# A minibinder against a mycobacterial 4'-phosphopantetheinyl transferase

The surface this binder covered runs from an acidic strand, across helices rich in aromatic side chains, to a loop carrying a tryptophan. It belongs to a 4'-phosphopantetheinyl transferase superfamily protein from Mycobacterium.

Target sequence: MVGRSGAVRSVGIDAEPHDVLPNGVLDAISLPAERAELSRSMPAGLHWDRILFCAKEATYKAWFPLTERWLGFEDAHITFDADASGMTGRFRSRILIDPSALSGPPLTTLSGRWSVERGLVLTAIVL

Starting binder, 84 residues: QKLDVEGLSLEEAVDKVFTSYKIPPPITKEEAIEIIRENKDSSVEAILELLKKRMEQAPGVDRAVIKFYLHNLQKVILEQKRQQ

Here is the predicted structure of the unmutated complex.
């Protein structure tokens, strides 16, 4: 008999066109450290501003059902890794405010995956 | 009491958010307030969905701008409810 698998605690998914963000949006949704990290070390040819925005949206969507508290764009520091392909990878969202959930363990870090494919950015967090 | 407090909070949120950023909002403040006033008996969530749909009708607007404005409206609304 297979033991009961763990239930999904929360899901956050977002999709965006893979294109540059409109003027002003990156500065409004990112931390200076995030901008520096993206410009220094991520593969050329991707719109990391859009990917970061997509990951912030996925983070909020996974966060809100578990906390019922607002998570602003400035309240998460997101870091990225790229797989060998350079078109997929992982991200981690470090929560910068009180990480307490309504029930269960705190949401100190949320982990997800990103991909760029056929003109779309996809991000997903499954907890 | 204050069954209309959510409607007042939404109008105040629109006023604050639509004047806080250099990024142009997808619809005018006046359009957003009209939607709120015409739907005062609706839930906050329903009114936000109506605002989203109206923003999506704006020509040439990037969906990230829509998400940005909705995100900040929800933030201000939640902050206002905490202060009641």
């Amino acid at each position: 008999m297979v033991g009961r698998s763990g239930a999904v605690r929360s899901v956050g998914i977002d999709a965006e066109p893979h294109d540059v963000l409109p003027n002003g949006v990156l500065d409004a949704i990112s931390l200076p450290a995030e901008r520096a990290e993206l410009s220094r070390s991520m593969p050329a040819g991707l719109h990391w501003d859009r990917i970061l925005f997509c990951a912030k949206e996925a983070t909020y969507k996974a966060w809100f059902p578990l906390t019922e508290r607002w998570l602003g764009f400035e309240d998460a520091h997101i870091t990225f890794d790229a797989d060998a392909s350079g078109m997929t990878g992982r991200f981690r969202s470090r929560i910068l405010i009180d990480p307490s959930a309504l029930s269960g363990p705190p949401l100190t870090t949320l982990s997800g995956r990103w991909s760029v494919e056929r003109g779309l950015v996809l991000t997903a967090i499954v907890l | 009491q204050k069954l209309d407090v959510e409607g007042l909070s939404l109008e105040e949120a629109v006023d604050k958010v639509f004047t806080s950023y250099k990024i142009p909002p997808p619809i005018t403040k006046e359009e957003a307030i009209e939607i709120i006033r015409e739907n005062k008996d609706s839930s906050v969530e329903a009114i936000l969905e109506l605002l989203k749909k109206r923003m999506e009708q704006a020509p040439g607007v990037d969906r990230a701008v829509i998400k940005f404005y909705l995100h900040n409206l929800q933030k201000v609304i939640l902050e206002q409810k905490r202060q009641q």

The binder met the target mainly through its fourth helix. Each trial changed the incumbent, the best design up to that point, and was compared with it. All structures and binding outcomes here were computed, not measured.

## Trial 1: Q74H/L78M

Q74 and L78, on the binder's fourth helix, both rested against the target's W70. Following Q74H/L78M, predicted binding was reduced, and the pair was dropped. H74 hydrogen-bonded to target Y60, and both new side chains touched F64 instead of W70. Leaving the tryptophan may have cost more than the new contacts repaid.

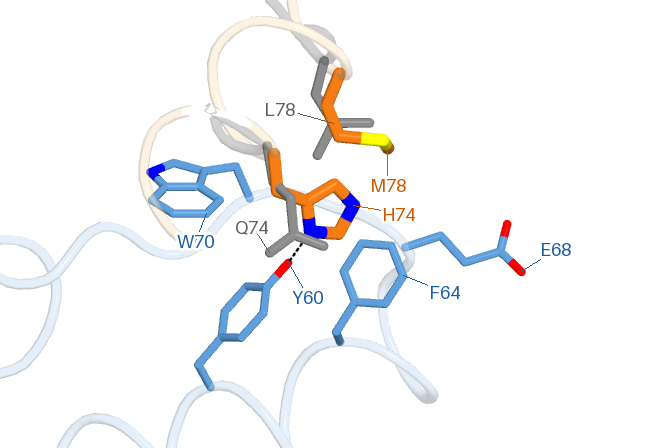
Q74H/L78M near target Y60, F64 and W70, with old side chains gray, new ones orange and target residues blue. The close-ups each come from a single predicted structure, whose polar contacts are dashed; only those that persist from model to model count as bonds in the text.

## Trial 2: E30Q

E30, on the binder's second helix, had no lasting contact with the target. The E30Q binder was a comparable hit to the incumbent in the prediction, and was not kept. Q30 made no steady contact either, so the charge here probably mattered little.

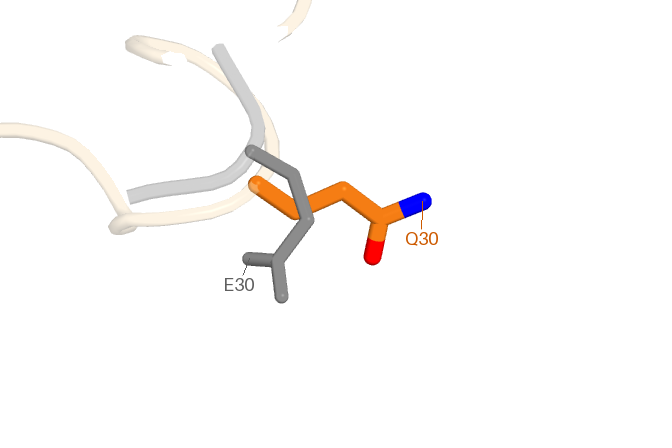
E30Q, with no target residue near enough to draw.

## Trial 3: K67R/L78E

The binder's K67, midway along the interface helix, formed salt bridges with target D14 and E16, hydrogen-bonded to the A15 backbone and lay against F53 and E57. L78 leaned on W70. With K67R/L78E, predicted binding went down sharply, and the incumbent stayed.

R67 left the acidic strand to pair with E57, E78 only grazed W70, and binder F68 lost target I29 and F73. Either change could have been responsible.

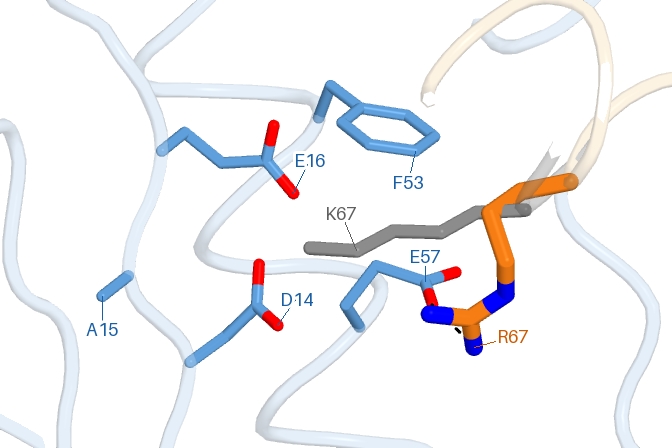
K67R beside target D14, A15, E16, F53 and E57.

## Trial 4: V65I

The binder's V65, early in the fourth helix, sat against target P22. Given V65I, the binder was expected to bind no differently, so valine stayed. Isoleucine touched the same proline, and its extra carbon found no new partner.

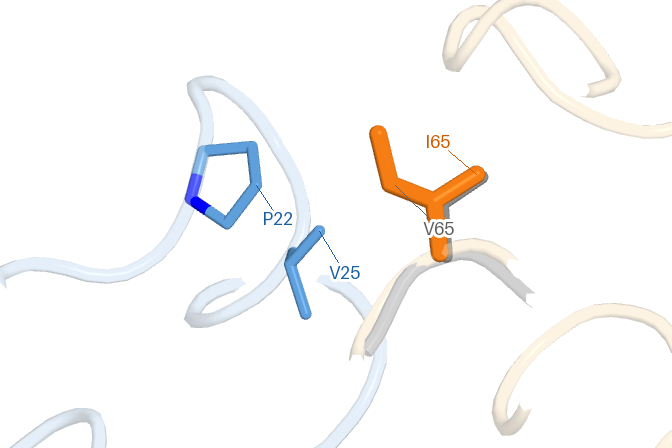
V65I near target P22 and V25.

## Trial 5: K67R/Q74F

Binder K67 held the target's acidic strand, while Q74 touched only W70. With K67R/Q74F, the target was predicted to be held more tightly, and this design became the incumbent.

This time R67 kept the D14, A15 and E16 contacts, though it came close to the target's positive K61. F74 settled against Y60 and F64, and binder H71 gained a backbone hydrogen bond to W70. A ring among rings was an appealing explanation, but this trial alone could not separate the changes.

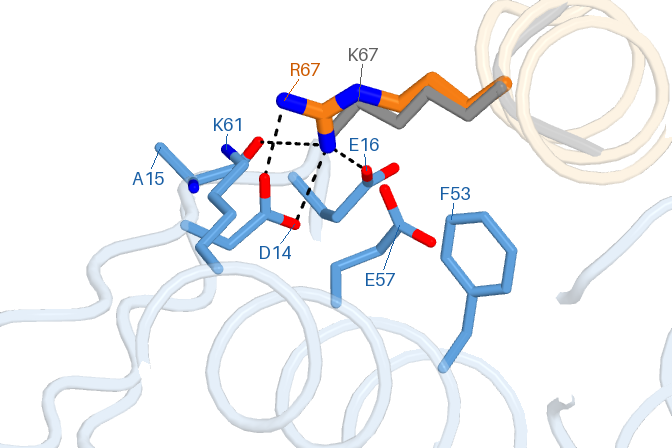
K67R among target D14, A15, E16, F53, E57 and K61.

## Trial 6: R67K

The binder's R67 bridged target D14 and E16 while sitting near K61. Per the model, R67K probably enhanced recognition of the target, and it was carried forward.

Lysine kept both salt bridges without the close approach to K61, and binder H71 gained a hydrogen bond to E57. The compact amine seemed to fit better than arginine's broad tip. The incumbent now differed from the start only by Q74F.

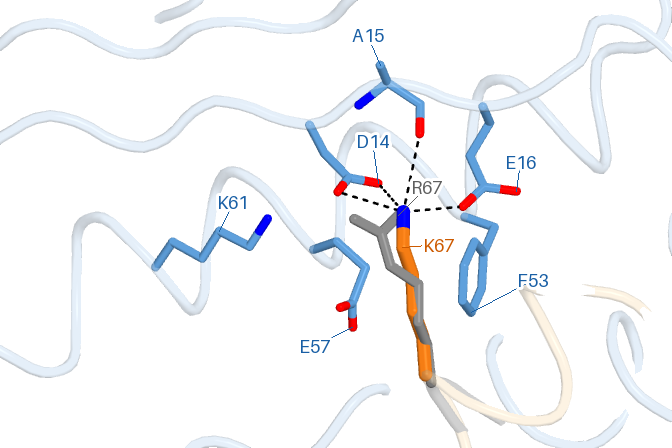
R67K among target D14, A15, E16, F53, E57 and K61.

## Trial 7: H71R

The binder's H71, a turn beyond K67, nestled among target Y60, W70 and F73, hydrogen-bonding to E57 and the L71 backbone. Following H71R, predicted binding was essentially unaltered, and histidine stayed. Arginine kept the aromatic neighbors, formed a salt bridge with E57 and also reached the K56 backbone, apparently doing the same job.

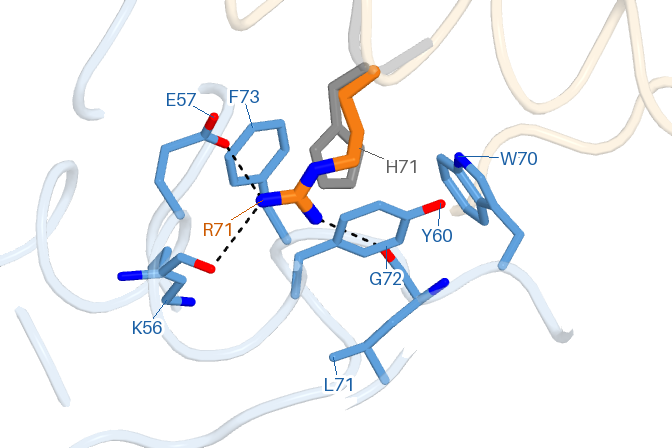
H71R with target K56, E57, Y60, W70, L71 and F73.

## Trial 8: K67N

Binder K67 supplied a positive charge to target D14 and E16. The K67N binder was a weaker predicted hit than the incumbent and was set aside. Asparagine touched only F53, and binder H71 lost its bond to E57. The side chain was probably too short, as well as uncharged, to engage the strand.

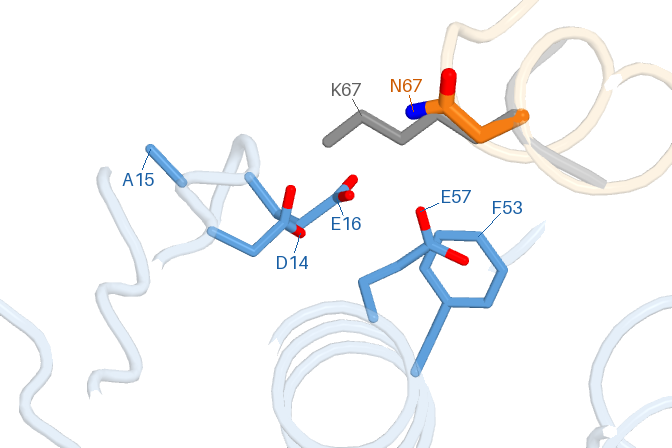
K67N near target D14, A15, E16, F53 and E57.

## Trial 9: L78M

The binder's L78 now lay against both F64 and W70 of the target. With L78M, predicted binding stayed put, and leucine remained. Methionine covered the same rings, suggesting that either greasy side chain would serve. That hinted at Q74H as the liability in trial 1, although the background differed.

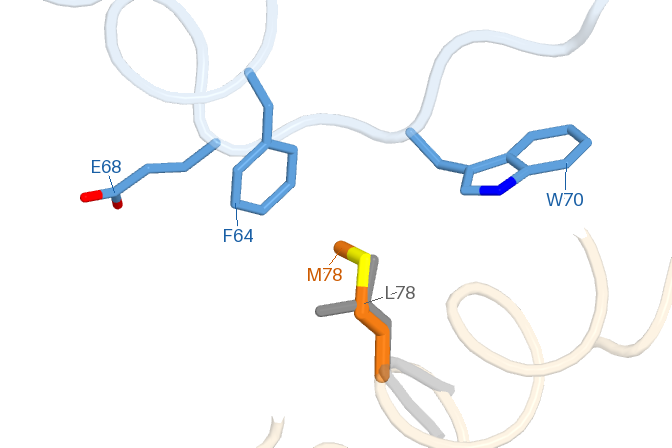
L78M beside target F64 and W70.

## Trial 10: H71Q

Binder H71 combined aromatic packing with a hydrogen bond to target E57. Given H71Q, the binder was predicted to bind worse, so the change was discarded. Glutamine kept Y60, F73 and the backbone bonds, but lost E57 and the packing against W70. Histidine and arginine both made those contacts, which may explain why they did better.

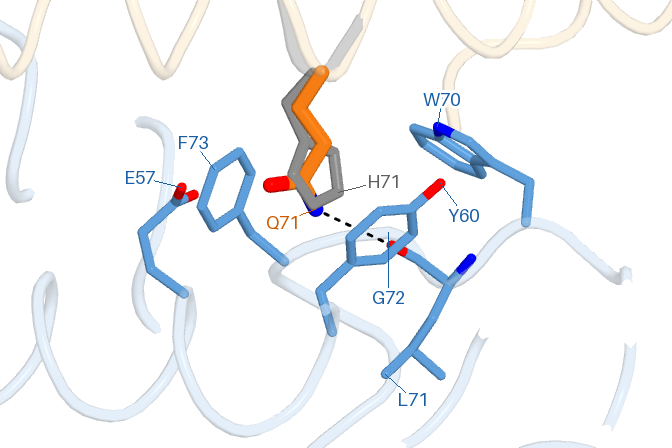
H71Q with target E57, Y60, W70, L71 and F73.

## Trial 11: F74W

The binder's F74 touched target Y60, F64 and W70. Were F74W adopted, the target was predicted to be held far more weakly, so phenylalanine stayed. Tryptophan retained only W70, its double ring perhaps too bulky to settle against Y60 and F64.

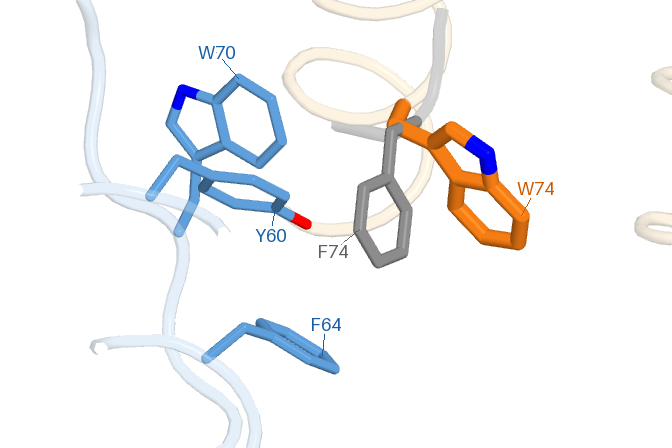
F74W near target Y60, F64 and W70.

## Trial 12: I23V/A64E

I23, in a binder loop, touched target G24 and V25, while A64 on the fourth helix faced F53. Per the model, I23V/A64E probably impaired recognition severely, and neither was kept.

V23 lost V25. E64 formed a salt bridge with target R50, but binder D62 lost its own, and the new acid lay near target E16. Lost packing and charge repulsion were both plausible causes.

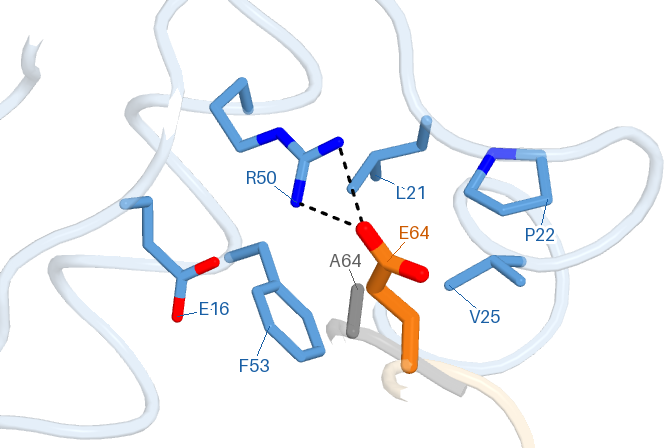
A64E among target E16, P22, R50 and F53.

## Trial 13: R63Q

R63, at the start of the binder's fourth helix, lay on target P17 and formed a salt bridge with E16. Following R63Q, predicted binding was about the same, and arginine stayed. Glutamine hydrogen-bonded to E16 and the A15 backbone, so the charge seemed dispensable.

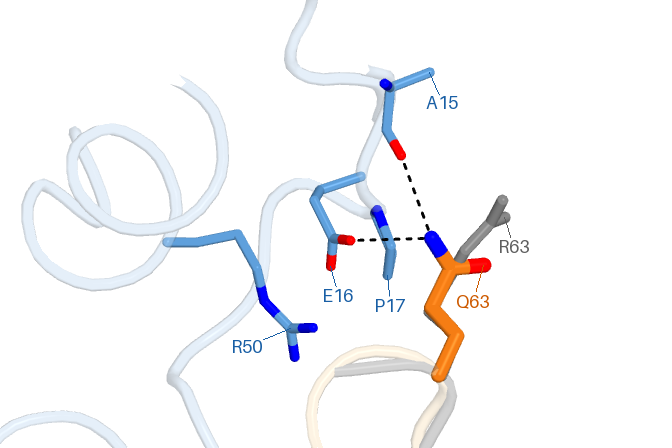
R63Q near target A15, E16, P17 and R50.

## Trial 14: R63Y

Binder R63 again started out against target E16 and P17. The R63Y binder was a comparable predicted hit to the incumbent and was not adopted. Tyrosine made no steady contact at all, suggesting that this position contributed little.

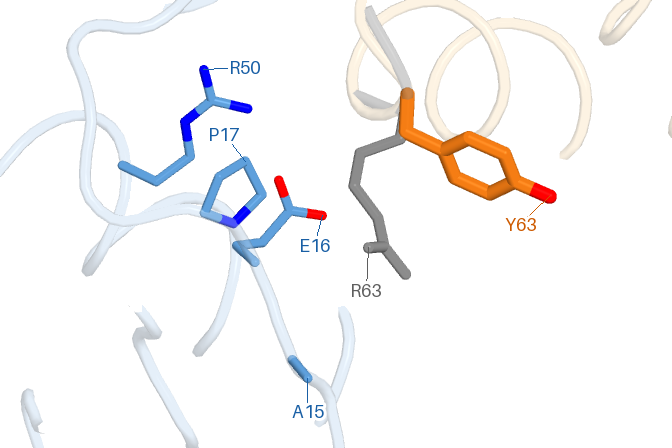
R63Y near target A15, E16, P17 and R50.

## Trial 15: Q1M/F68W

The binder's N-terminal Q1 brushed target E74, and F68 on the interface helix packed against target A28, I29 and F73. With Q1M/F68W, predicted binding went down, and the incumbent stayed.

M1 remained peripheral. W68 lost I29, while binder H71 lost its E57 bond and L78 lost F64. The larger ring was the likelier cause, though it was never tested alone.

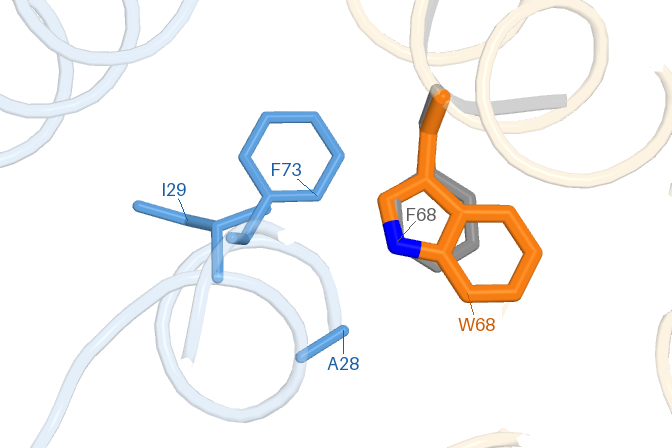
F68W beside target A28, I29 and F73.

## Trial 16: H71R/F74R

Binder H71 and F74 shared the target's Y60 and W70, with F74 also reaching F64. Given H71R/F74R, the binder was expected to bind no differently, and the pair was not kept.

R71 behaved as in trial 7. R74 lost F64 but packed against W70 and Y60, also hydrogen-bonding to the latter. Packing on Y60 may be what counted at position 74, since phenylalanine and arginine managed it while glutamine, histidine and tryptophan did not.

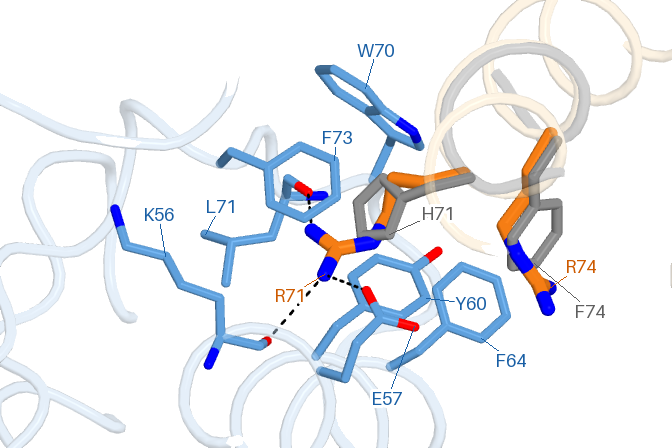
H71R/F74R with target K56, E57, Y60, F64, W70 and F73.

## Trial 17: K67V

Binder K67 reached past target F53 and E57 to the acidic strand. Were K67V adopted, the target was predicted to be held much more weakly, so lysine remained. Valine kept F53 and E57 but lost D14, A15 and E16, and binder R63 stopped packing on E16 and P17. Packing alone apparently could not replace the salt bridges.

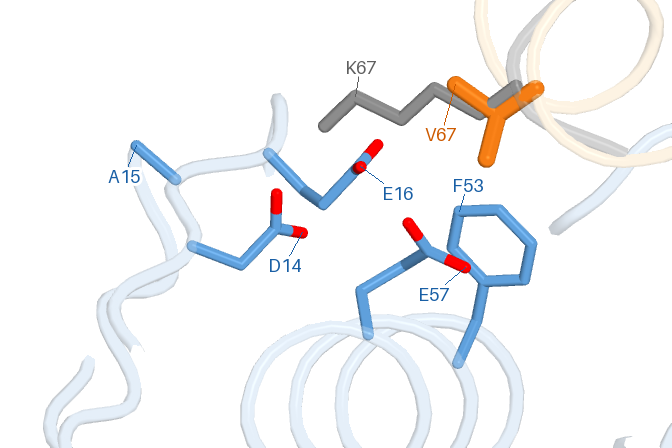
K67V near target D14, A15, E16, F53 and E57.

## Trial 18: R63H/K67R

Binder R63 and K67 both formed salt bridges with target E16, and K67 also held D14. Per the model, R63H/K67R probably impaired recognition greatly, and the incumbent stood.

H63 only skimmed E16 and F53, while R67 turned to E57, as in trial 3. Neither held the strand any longer. Position 63 had tolerated other changes, so suspicion fell on R67, without proof.

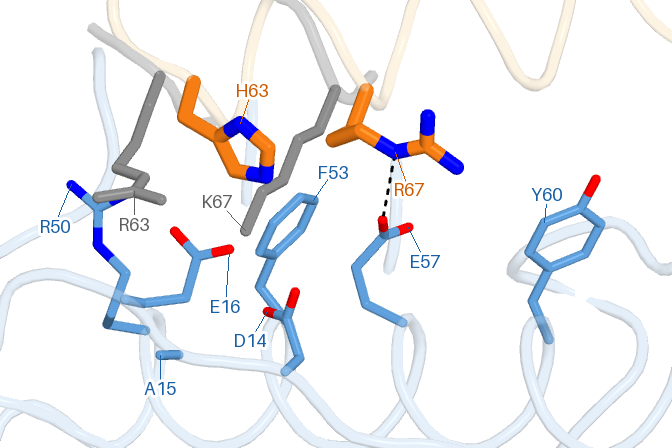
R63H/K67R near target D14, A15, E16, R50, F53 and E57.

## The best design

The overall best came from trial 6: QKLDVEGLSLEEAVDKVFTSYKIPPPITKEEAIEIIRENKDSSVEAILELLKKRMEQAPGVDRAVIKFYLHNLFKVILEQKRQQ

Its only net change was Q74F, yet it was predicted to bind far better than the start, with a confidently modelled interface.

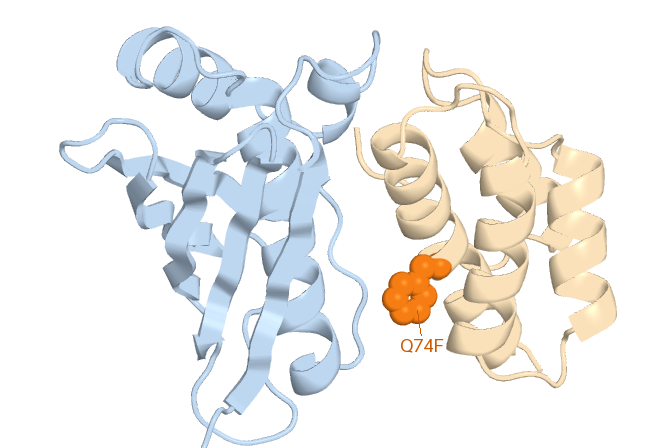
The final complex, with the target pale blue, the binder pale orange and the changed side chain as orange spheres.

## What this target wants

The predictions favor a helix anchored at binder positions 67, 71 and 74. Position 67 wants lysine, reaching target D14, E16 and the A15 backbone. Position 71 wants histidine or arginine, engaging E57 while packing among Y60, W70 and F73. Position 74 wants phenylalanine against Y60, F64 and W70, though arginine was tolerated alongside H71R.

Around these, the predictions support keeping binder F68 against the target's I29 and F73, and leucine or methionine at 78. Positions 30, 63 and 65 accepted the single changes tried.

They argue against short, uncharged side chains at 67, arginine there, glutamine at 71 and tryptophan at 74. Histidine at 74, tryptophan at 68, valine at 23 and glutamate at 64 or 78 also deserve caution, though each appeared only in a losing pair.